Designing a minibinder for a Bifidobacterium DUF3846 domain-containing protein

Target, a DUF3846 domain-containing protein from Bifidobacterium: MNGTINILAIKPGEQPERLTIDNTLEAKQKLVGGYIEAFGLMDGACIYCNEEGKIDGMPLNRGITMNDATGEDGDELVEIMAGTFIICGFNPDSGEDTSLTPQQAEYWMRRFHEPETFVQTMDGSIHAIPIR

Starting minibinder: MRPLTEHAERGIEVLQRIAREFPNARDVALELIREIRENGDDRDRDELRYYLIRRLRGHIPPGKTFKIRLD

Predicted starting complex, target first:
Amino acid sequence: MNGTINILAIKPGEQPERLTIDNTLEAKQKLVGGYIEAFGLMDGACIYCNEEGKIDGMPLNRGITMNDATGEDGDELVEIMAGTFIICGFNPDSGEDTSLTPQQAEYWMRRFHEPETFVQTMDGSIHAIPIR
Amino acid sequence: MRPLTEHAERGIEVLQRIAREFPNARDVALELIREIRENGDDRDRDELRYYLIRRLRGHIPPGKTFKIRLD
Repeated sequence: MNGTINILAIKPGEQPERLTIDNTLEAKQKLVGGYIEAFGLMDGACIYCNEEGKIDGMPLNRGITMNDATGEDGDELVEIMAGTFIICGFNPDSGEDTSLTPQQAEYWMRRFHEPETFVQTMDGSIHAIPIR
Repeated sequence: MRPLTEHAERGIEVLQRIAREFPNARDVALELIREIRENGDDRDRDELRYYLIRRLRGHIPPGKTFKIRLD
């Protein structure tokens, strides 16, 4: 038996990919290409991303909205992911990473299905635009 | 008195900030500070960060990036 989890990996410009990985720091670091940073999503999901992705100039990947993060209404961006990020579940009592449930995996596959590009308006705000 | 690595000392500073900023994480953050001070910590920076993320994220409101910078 090994400790594996079922996750999504989302690369810039690509549709999400279902992966089964070892539930280890090393496996997650390899996917994001560096040191990890965590960002909480609604309903017990969590993003791991590259801590230095924007500083290192990695491609912008997907915008994260208020609804993604909290479940509340709102399409405003609260975060922009640069480089590859992954989505896994977590146990809120222990804090340990878990597999996504089939329902979580289906939801996030659909949510991030379309790659995005980003435009900045004159007031400095940034908007995610799906690439069709 | 226990000498700590630079990143373990930064871990304590981060935990102190989390305890002030997030009331629901306060007790866990203080417990973690006590563990590090009393037992020392020999994990490398990335392992310590990963541990702290896992211990704290259930107590941080969803949608918040809580950055654990130990560098």

All structures and effects on binding described here are computed predictions, and none has been measured.

Trial 1. Is the p.Arg57Gln version predicted to bind better than the parent sequence, here the starting design? Result: No, it is predicted to bind less well. Arg57, in the binder's third helix, forms a salt bridge with target Asp97, hydrogen-bonds to target Tyr48 and the Gly95 backbone, and rests against target Phe90. Glutamine only packs against target Cys46 and Phe90, which apparently cannot make up for the lost polar contacts. Arg57 stays.

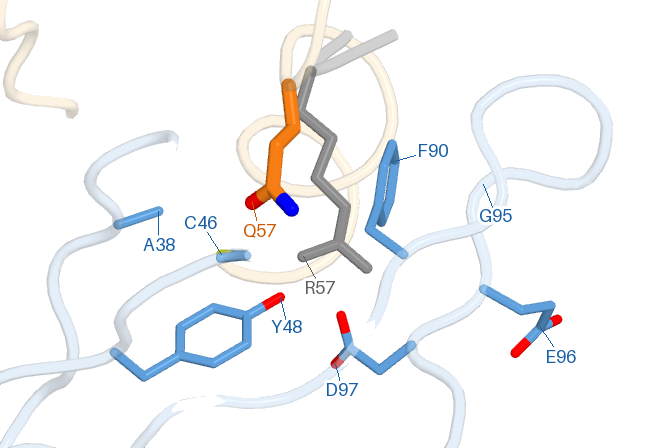
Binder p.Arg57Gln, with the old side chain in gray, the new one in orange, and target residues including Tyr48, Phe90 and Asp97 in blue. Each close-up shows one of several predicted models, with close polar atoms joined by dashes; the text follows the consensus of the predictions, so the two can differ.

Trial 2. How does p.Arg45Lys change predicted affinity for the target? Result: It probably leaves it about the same. Binder Arg45, in helix 3, hydrogen-bonds to target Tyr35, whereas lysine keeps the positive charge but finds no lasting partner. That hydrogen bond therefore seems to contribute little, and the parent sequence is retained.

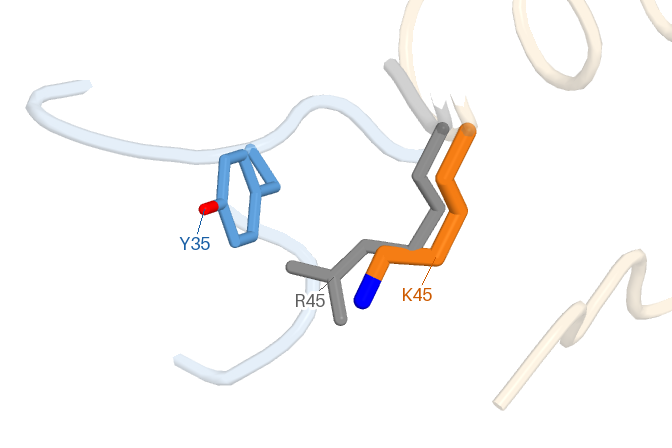
Binder p.Arg45Lys beside target Tyr35.

Trial 3. How should p.Arg49Lys/p.Arg54Trp/p.Arg57Ile rank against the parent sequence in predicted binding? Result: Below it. These three arginines of binder helix 3 form salt bridges with target Glu51, Glu96 and Asp97, respectively. The variant cannot be placed reliably on the target, so its contacts are unknown. Putting hydrophobic groups opposite acidic residues may be costly, but no single substitution can be blamed. None is kept.

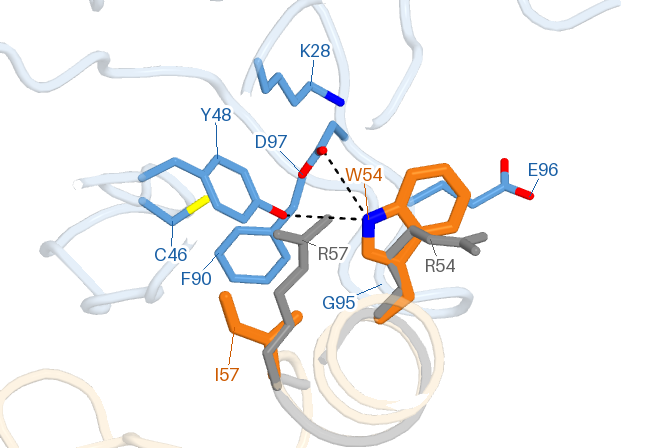
Binder p.Arg54Trp and p.Arg57Ile near target Tyr48, Phe90, Glu96 and Asp97.

Trial 4. Is p.Glu47Arg expected to make a better binder than the parent sequence? Result: No, the two are predicted to be on par. Binder Glu47, in helix 3, lies against target Leu25, while arginine instead pairs with target Glu26. Meanwhile, the salt bridge from binder Arg69 to target Glu51 disappears, as does a backbone hydrogen bond from binder Gly63 to target Gly40. Gains and losses may cancel, and Glu47 stays.

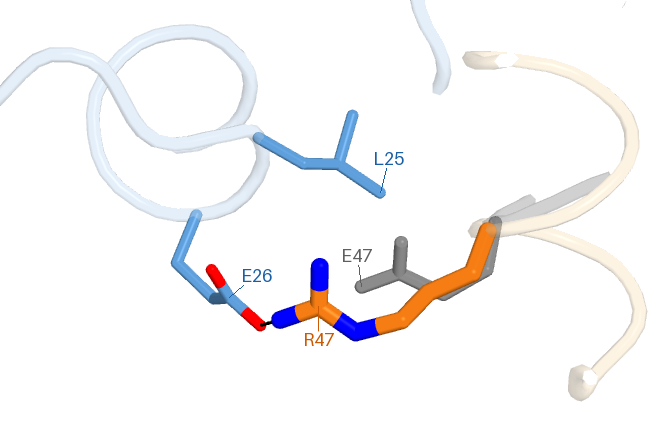
Binder p.Glu47Arg with target Leu25 and Glu26.

Trial 5. What does p.Thr65Ile do to predicted affinity? Result: It probably raises it. Thr65, in a binder loop, sits against target Glu37. Isoleucine, also branched but without a hydroxyl, packs against target Phe39 and Glu79, both in strands. A nonpolar side chain plausibly suits the aromatic ring and the carbon stem of the glutamate, outweighing the lost backbone bond between binder Gly63 and target Gly40. Ile65 enters the parent sequence.

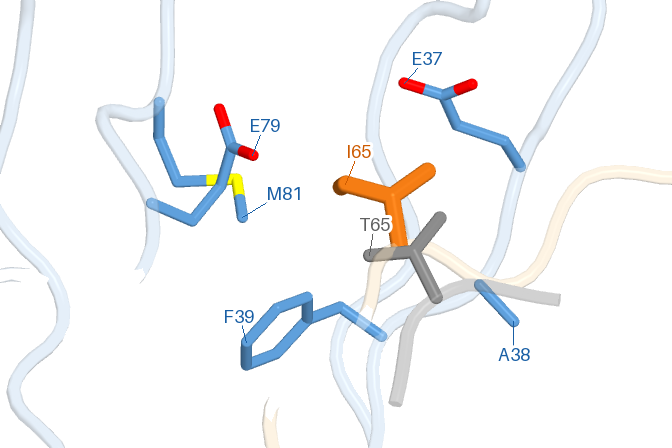
Binder p.Thr65Ile among target Glu37, Phe39 and Glu79.

Trial 6. Where does p.Asp46Glu/p.Arg49Gln/p.Arg57Asn rank in predicted binding? Result: Below the parent sequence. Along binder helix 3, Glu46 keeps aspartate's packing against target Tyr35 and adds a hydrogen bond to it. Gln49 hydrogen-bonds to target Glu51, which Arg49 only grazes in this parent. Asn57, however, retains just the contact with target Phe90. That loss may outweigh the new bonds, though this trial cannot separate the effects. The set is discarded.

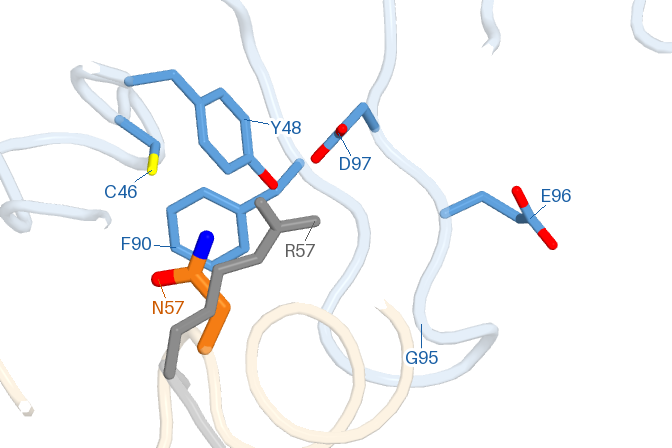
Binder p.Arg57Asn near target Tyr48, Phe90, Gly95 and Asp97.

Trial 7. Is the p.Arg54Asn/p.Gly63Val/p.Lys67Arg version predicted to outperform the parent sequence? Result: No, its modelled binding is far poorer. In the parent, helix 3 residue Arg54 lightly contacts the target around Gly95 and Asp97. In the binder loop, Gly63 brushes target Phe39, Ala69 and Val78, and Lys67 forms a salt bridge with target Glu37. No dependable complex emerges for the variant, leaving the cause unresolved. The parent stands.

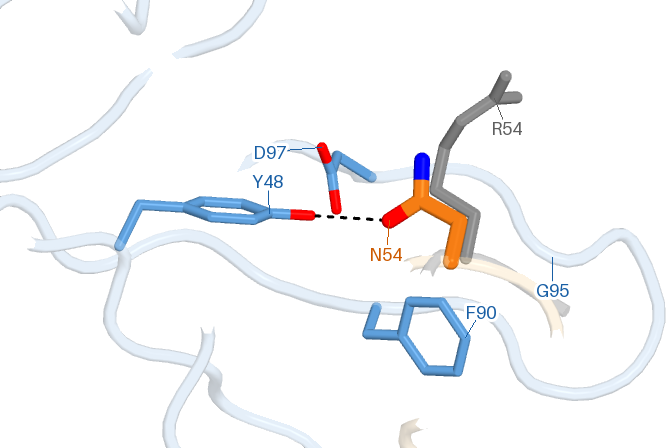
Binder p.Arg54Asn with target Tyr48, Phe90, Gly95 and Asp97.

Trial 8. How does p.Gly63Gln change predicted affinity? Result: It probably lowers it greatly. Binder Gly63 makes only glancing contact with target Phe39, Ala69 and Val78, yet this substitution alone leaves the binder without a well-defined position on the target. Glycine fits tight spaces and adopts backbone angles that other residues resist, and either property could matter in this loop. Gly63 stays.

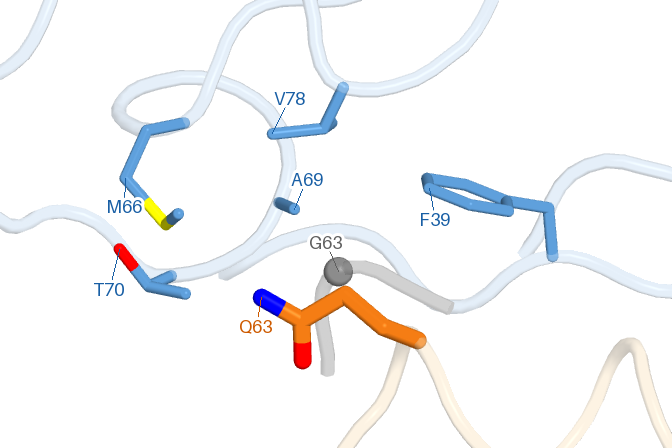
Binder p.Gly63Gln near target Phe39, Ala69, Thr70 and Val78.

Trial 9. How should p.Arg54Pro/p.Gly63Pro/p.Ile65Met rank in predicted binding? Result: Far below the parent sequence. Binder Arg54 and Gly63 touch the target lightly, and Ile65 packs against target Phe39 and Glu79. The variant's placement is too uncertain to assign contacts. Proline could distort helix 3 or constrain the loop, and methionine may fit differently, but these possibilities are not separated. All three are dropped.

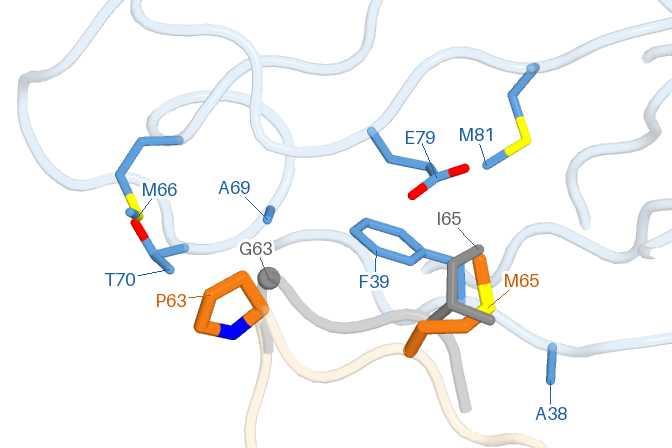
Binder p.Ile65Met and p.Gly63Pro with target Phe39, Ala69, Thr70 and Glu79.

Trial 10. Is p.Phe66Val expected to bind better than the parent sequence? Result: No, it is predicted to be a poorer binder. Binder loop residue Phe66 shares a backbone hydrogen bond with target Ala38, while valine makes no persistent contact. Valine has the same backbone groups, so the effect is presumably indirect: a smaller side chain that branches next to the backbone may reposition the loop. Valine is not adopted.

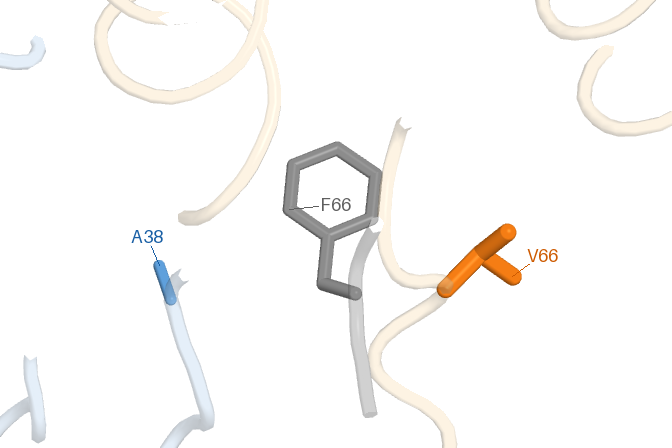
Binder p.Phe66Val beside target Ala38.

Trial 11. What does p.Arg57Asn/p.Lys64Thr/p.Phe66Ile do to predicted affinity? Result: It probably lowers it. Binder Asn57 touches target Phe90 but lacks arginine's polar contacts. In the binder loop, Thr64 skims target Phe39 much as lysine does, and Ile66 only grazes target Ala38, without the backbone hydrogen bond. Position 57, position 66 or both could be responsible. The parent sequence is unchanged.

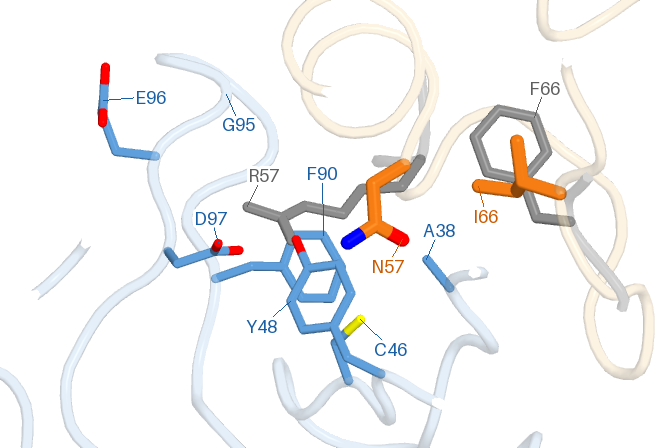
Binder p.Arg57Asn and p.Phe66Ile with target Ala38, Tyr48, Phe90 and Asp97.

Trial 12. Where does p.Gly63Tyr rank in predicted binding? Result: Below the parent sequence. Tyrosine in the binder loop packs against target Phe39, which glycine hardly reaches. Binder Phe66 also gains contact with that ring, but binder Ile65 loses it. The added packing seems to come at the expense of a more favorable loop arrangement, so Gly63 is retained.

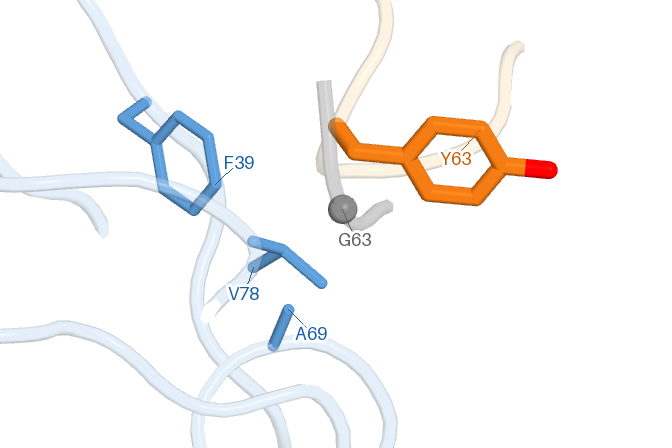
Binder p.Gly63Tyr near target Phe39, Ala69 and Val78.

Trial 13. Is the p.Ile53Trp version predicted to be a better binder than the parent sequence? Result: No, it is predicted to be far poorer. Binder Ile53, in helix 3, sits loosely over target Ile36, Ala38 and Tyr48. Tryptophan presses against target Ala38, Cys46 and Tyr48, while binder Tyr50 shifts its packing from target Ile36 to Tyr48. The bulky ring may keep the helix from seating properly despite the new contacts. Ile53 stays.

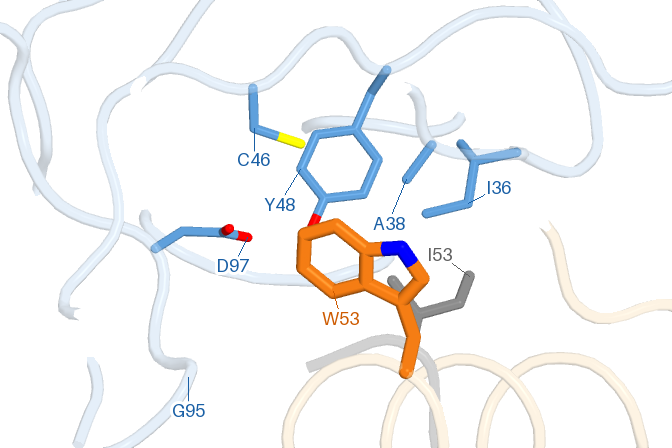
Binder p.Ile53Trp among target Ile36, Ala38, Cys46 and Tyr48.

Trial 14. How does p.Arg57Asn alone change predicted affinity? Result: It probably lowers it. The short amide on binder helix 3 still meets target Phe90, but arginine's bonds to target Tyr48, Gly95 and Asp97 are gone. Like glutamine, it seems to offer too little in exchange. This substitution could thus account for trials 6 and 11, without showing that its companions there are harmless. It is not kept.

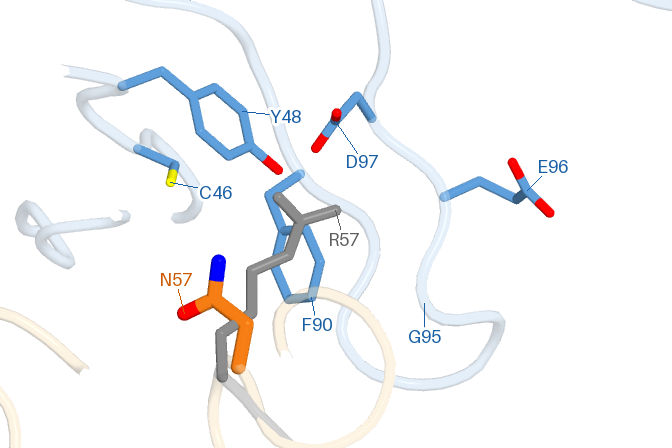
Binder p.Arg57Asn with target Cys46, Tyr48, Phe90 and Asp97.

Trial 15. How should p.Arg20Glu/p.Lys64Thr/p.Phe66Leu rank in predicted binding? Result: Above the parent sequence. Binder position 20, in helix 1, has no stable target contact with either charge. In the binder loop, Lys64 brushes target Phe39, and threonine extends this faint contact to target Ala38 and Gly40. Binder Leu66 preserves the backbone hydrogen bond to target Ala38, perhaps because leucine branches farther out than valine or isoleucine. The contacts do not explain the gain, and all three substitutions are carried forward with no individual credit.

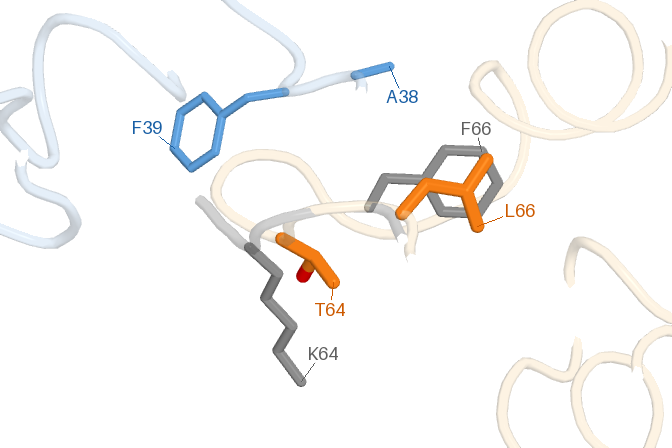
Binder p.Phe66Leu and p.Lys64Thr beside target Ala38 and Phe39.

Trial 16. Is p.Asp46Phe/p.Arg54Leu/p.Lys67Leu expected to bind better than the parent sequence? Result: No, its predicted binding is far weaker. In the parent, helix 3 residues Asp46 and Arg54 respectively pack against target Tyr35 and pair with target Glu96, while loop residue Lys67 pairs with target Glu37. Leucines cannot form those salt bridges, which is a plausible cause, but the variant yields no trustworthy arrangement to inspect. The set is discarded.

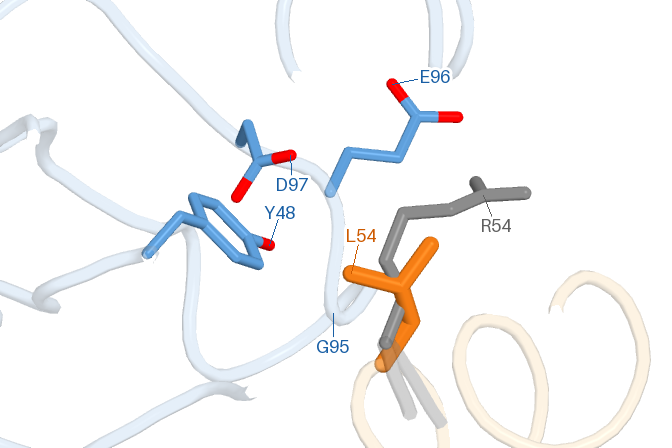
Binder p.Arg54Leu near target Tyr48, Gly95, Glu96 and Asp97.

Trial 17. What does p.Arg57His do to predicted affinity? Result: It probably raises it. Histidine in binder helix 3 gives up arginine's bonds to target Tyr48, Gly95 and Asp97, and nestles against target Ala38, Cys46 and Phe90. Its flat ring plausibly fills this largely nonpolar patch better than either amide. Binder Arg54 gains a hydrogen bond to the target Gly95 backbone, but that also happens with glutamine and asparagine, so it cannot alone explain the gain. Binder Leu66 loses its backbone bond to target Ala38, and binder Arg69 its salt bridge to target Glu51, suggesting that neither is essential. His57 is kept.

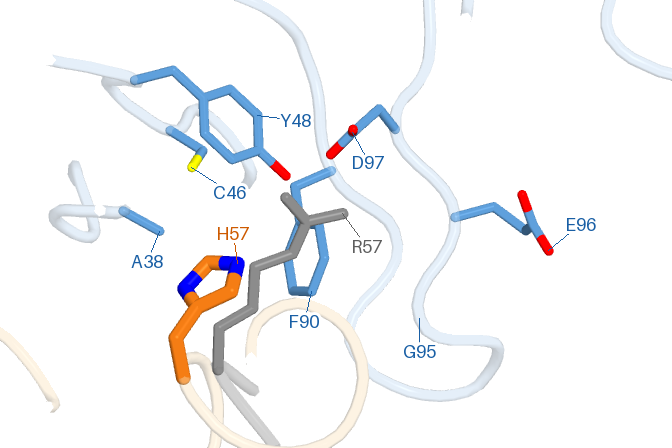
Binder p.Arg57His among target Ala38, Cys46, Tyr48, Phe90 and Asp97.

The best design overall carries p.Arg20Glu/p.Arg57His/p.Lys64Thr/p.Thr65Ile/p.Phe66Leu. It is predicted to bind far better than the starting design, with a confidently modelled interface.

Final minibinder: MRPLTEHAERGIEVLQRIAEEFPNARDVALELIREIRENGDDRDRDELRYYLIRRLHGHIPPGTILKIRLD

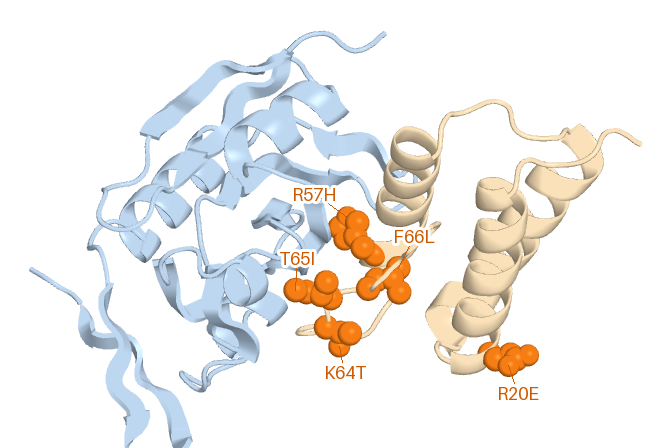
The whole final complex, with the target in pale blue, the binder in pale orange and side chains that differ from the start as orange spheres.

The predictions favor a binder that uses helix 3 and the following loop to combine compact packing with positive charges facing the target's acidic residues. Two choices are supported by single substitutions: histidine at binder position 57, against target Ala38, Cys46 and Phe90, and isoleucine at 65, against target Glu37, Phe39 and Glu79. Binder Glu20, Thr64 and Leu66 are supported only as a group.

In the final model, binder Tyr50 packs against target Leu25, Ile36 and Tyr48 and hydrogen-bonds to target Lys28 and Asp97. An aromatic ring with a hydroxyl appears well suited there, although no alternative is tested. Binder Arg49, Arg54 and Lys67 pair with target Glu51, Glu96 and Glu37, respectively, which argues for keeping them basic, though none is varied alone. Binder Asp46, Glu47 and Pro62 add packing against target Tyr35, Leu25 and Thr70.

On the binder, the predictions disfavor replacing Gly63, or placing tryptophan at 53, an amide side chain at 57 or valine at 66. They also disfavor exchanging several charged interface residues for hydrophobic ones at once. Added bulk and extra contacts do not by themselves improve predicted binding, which seems to depend on how well each side chain fits its patch of the target.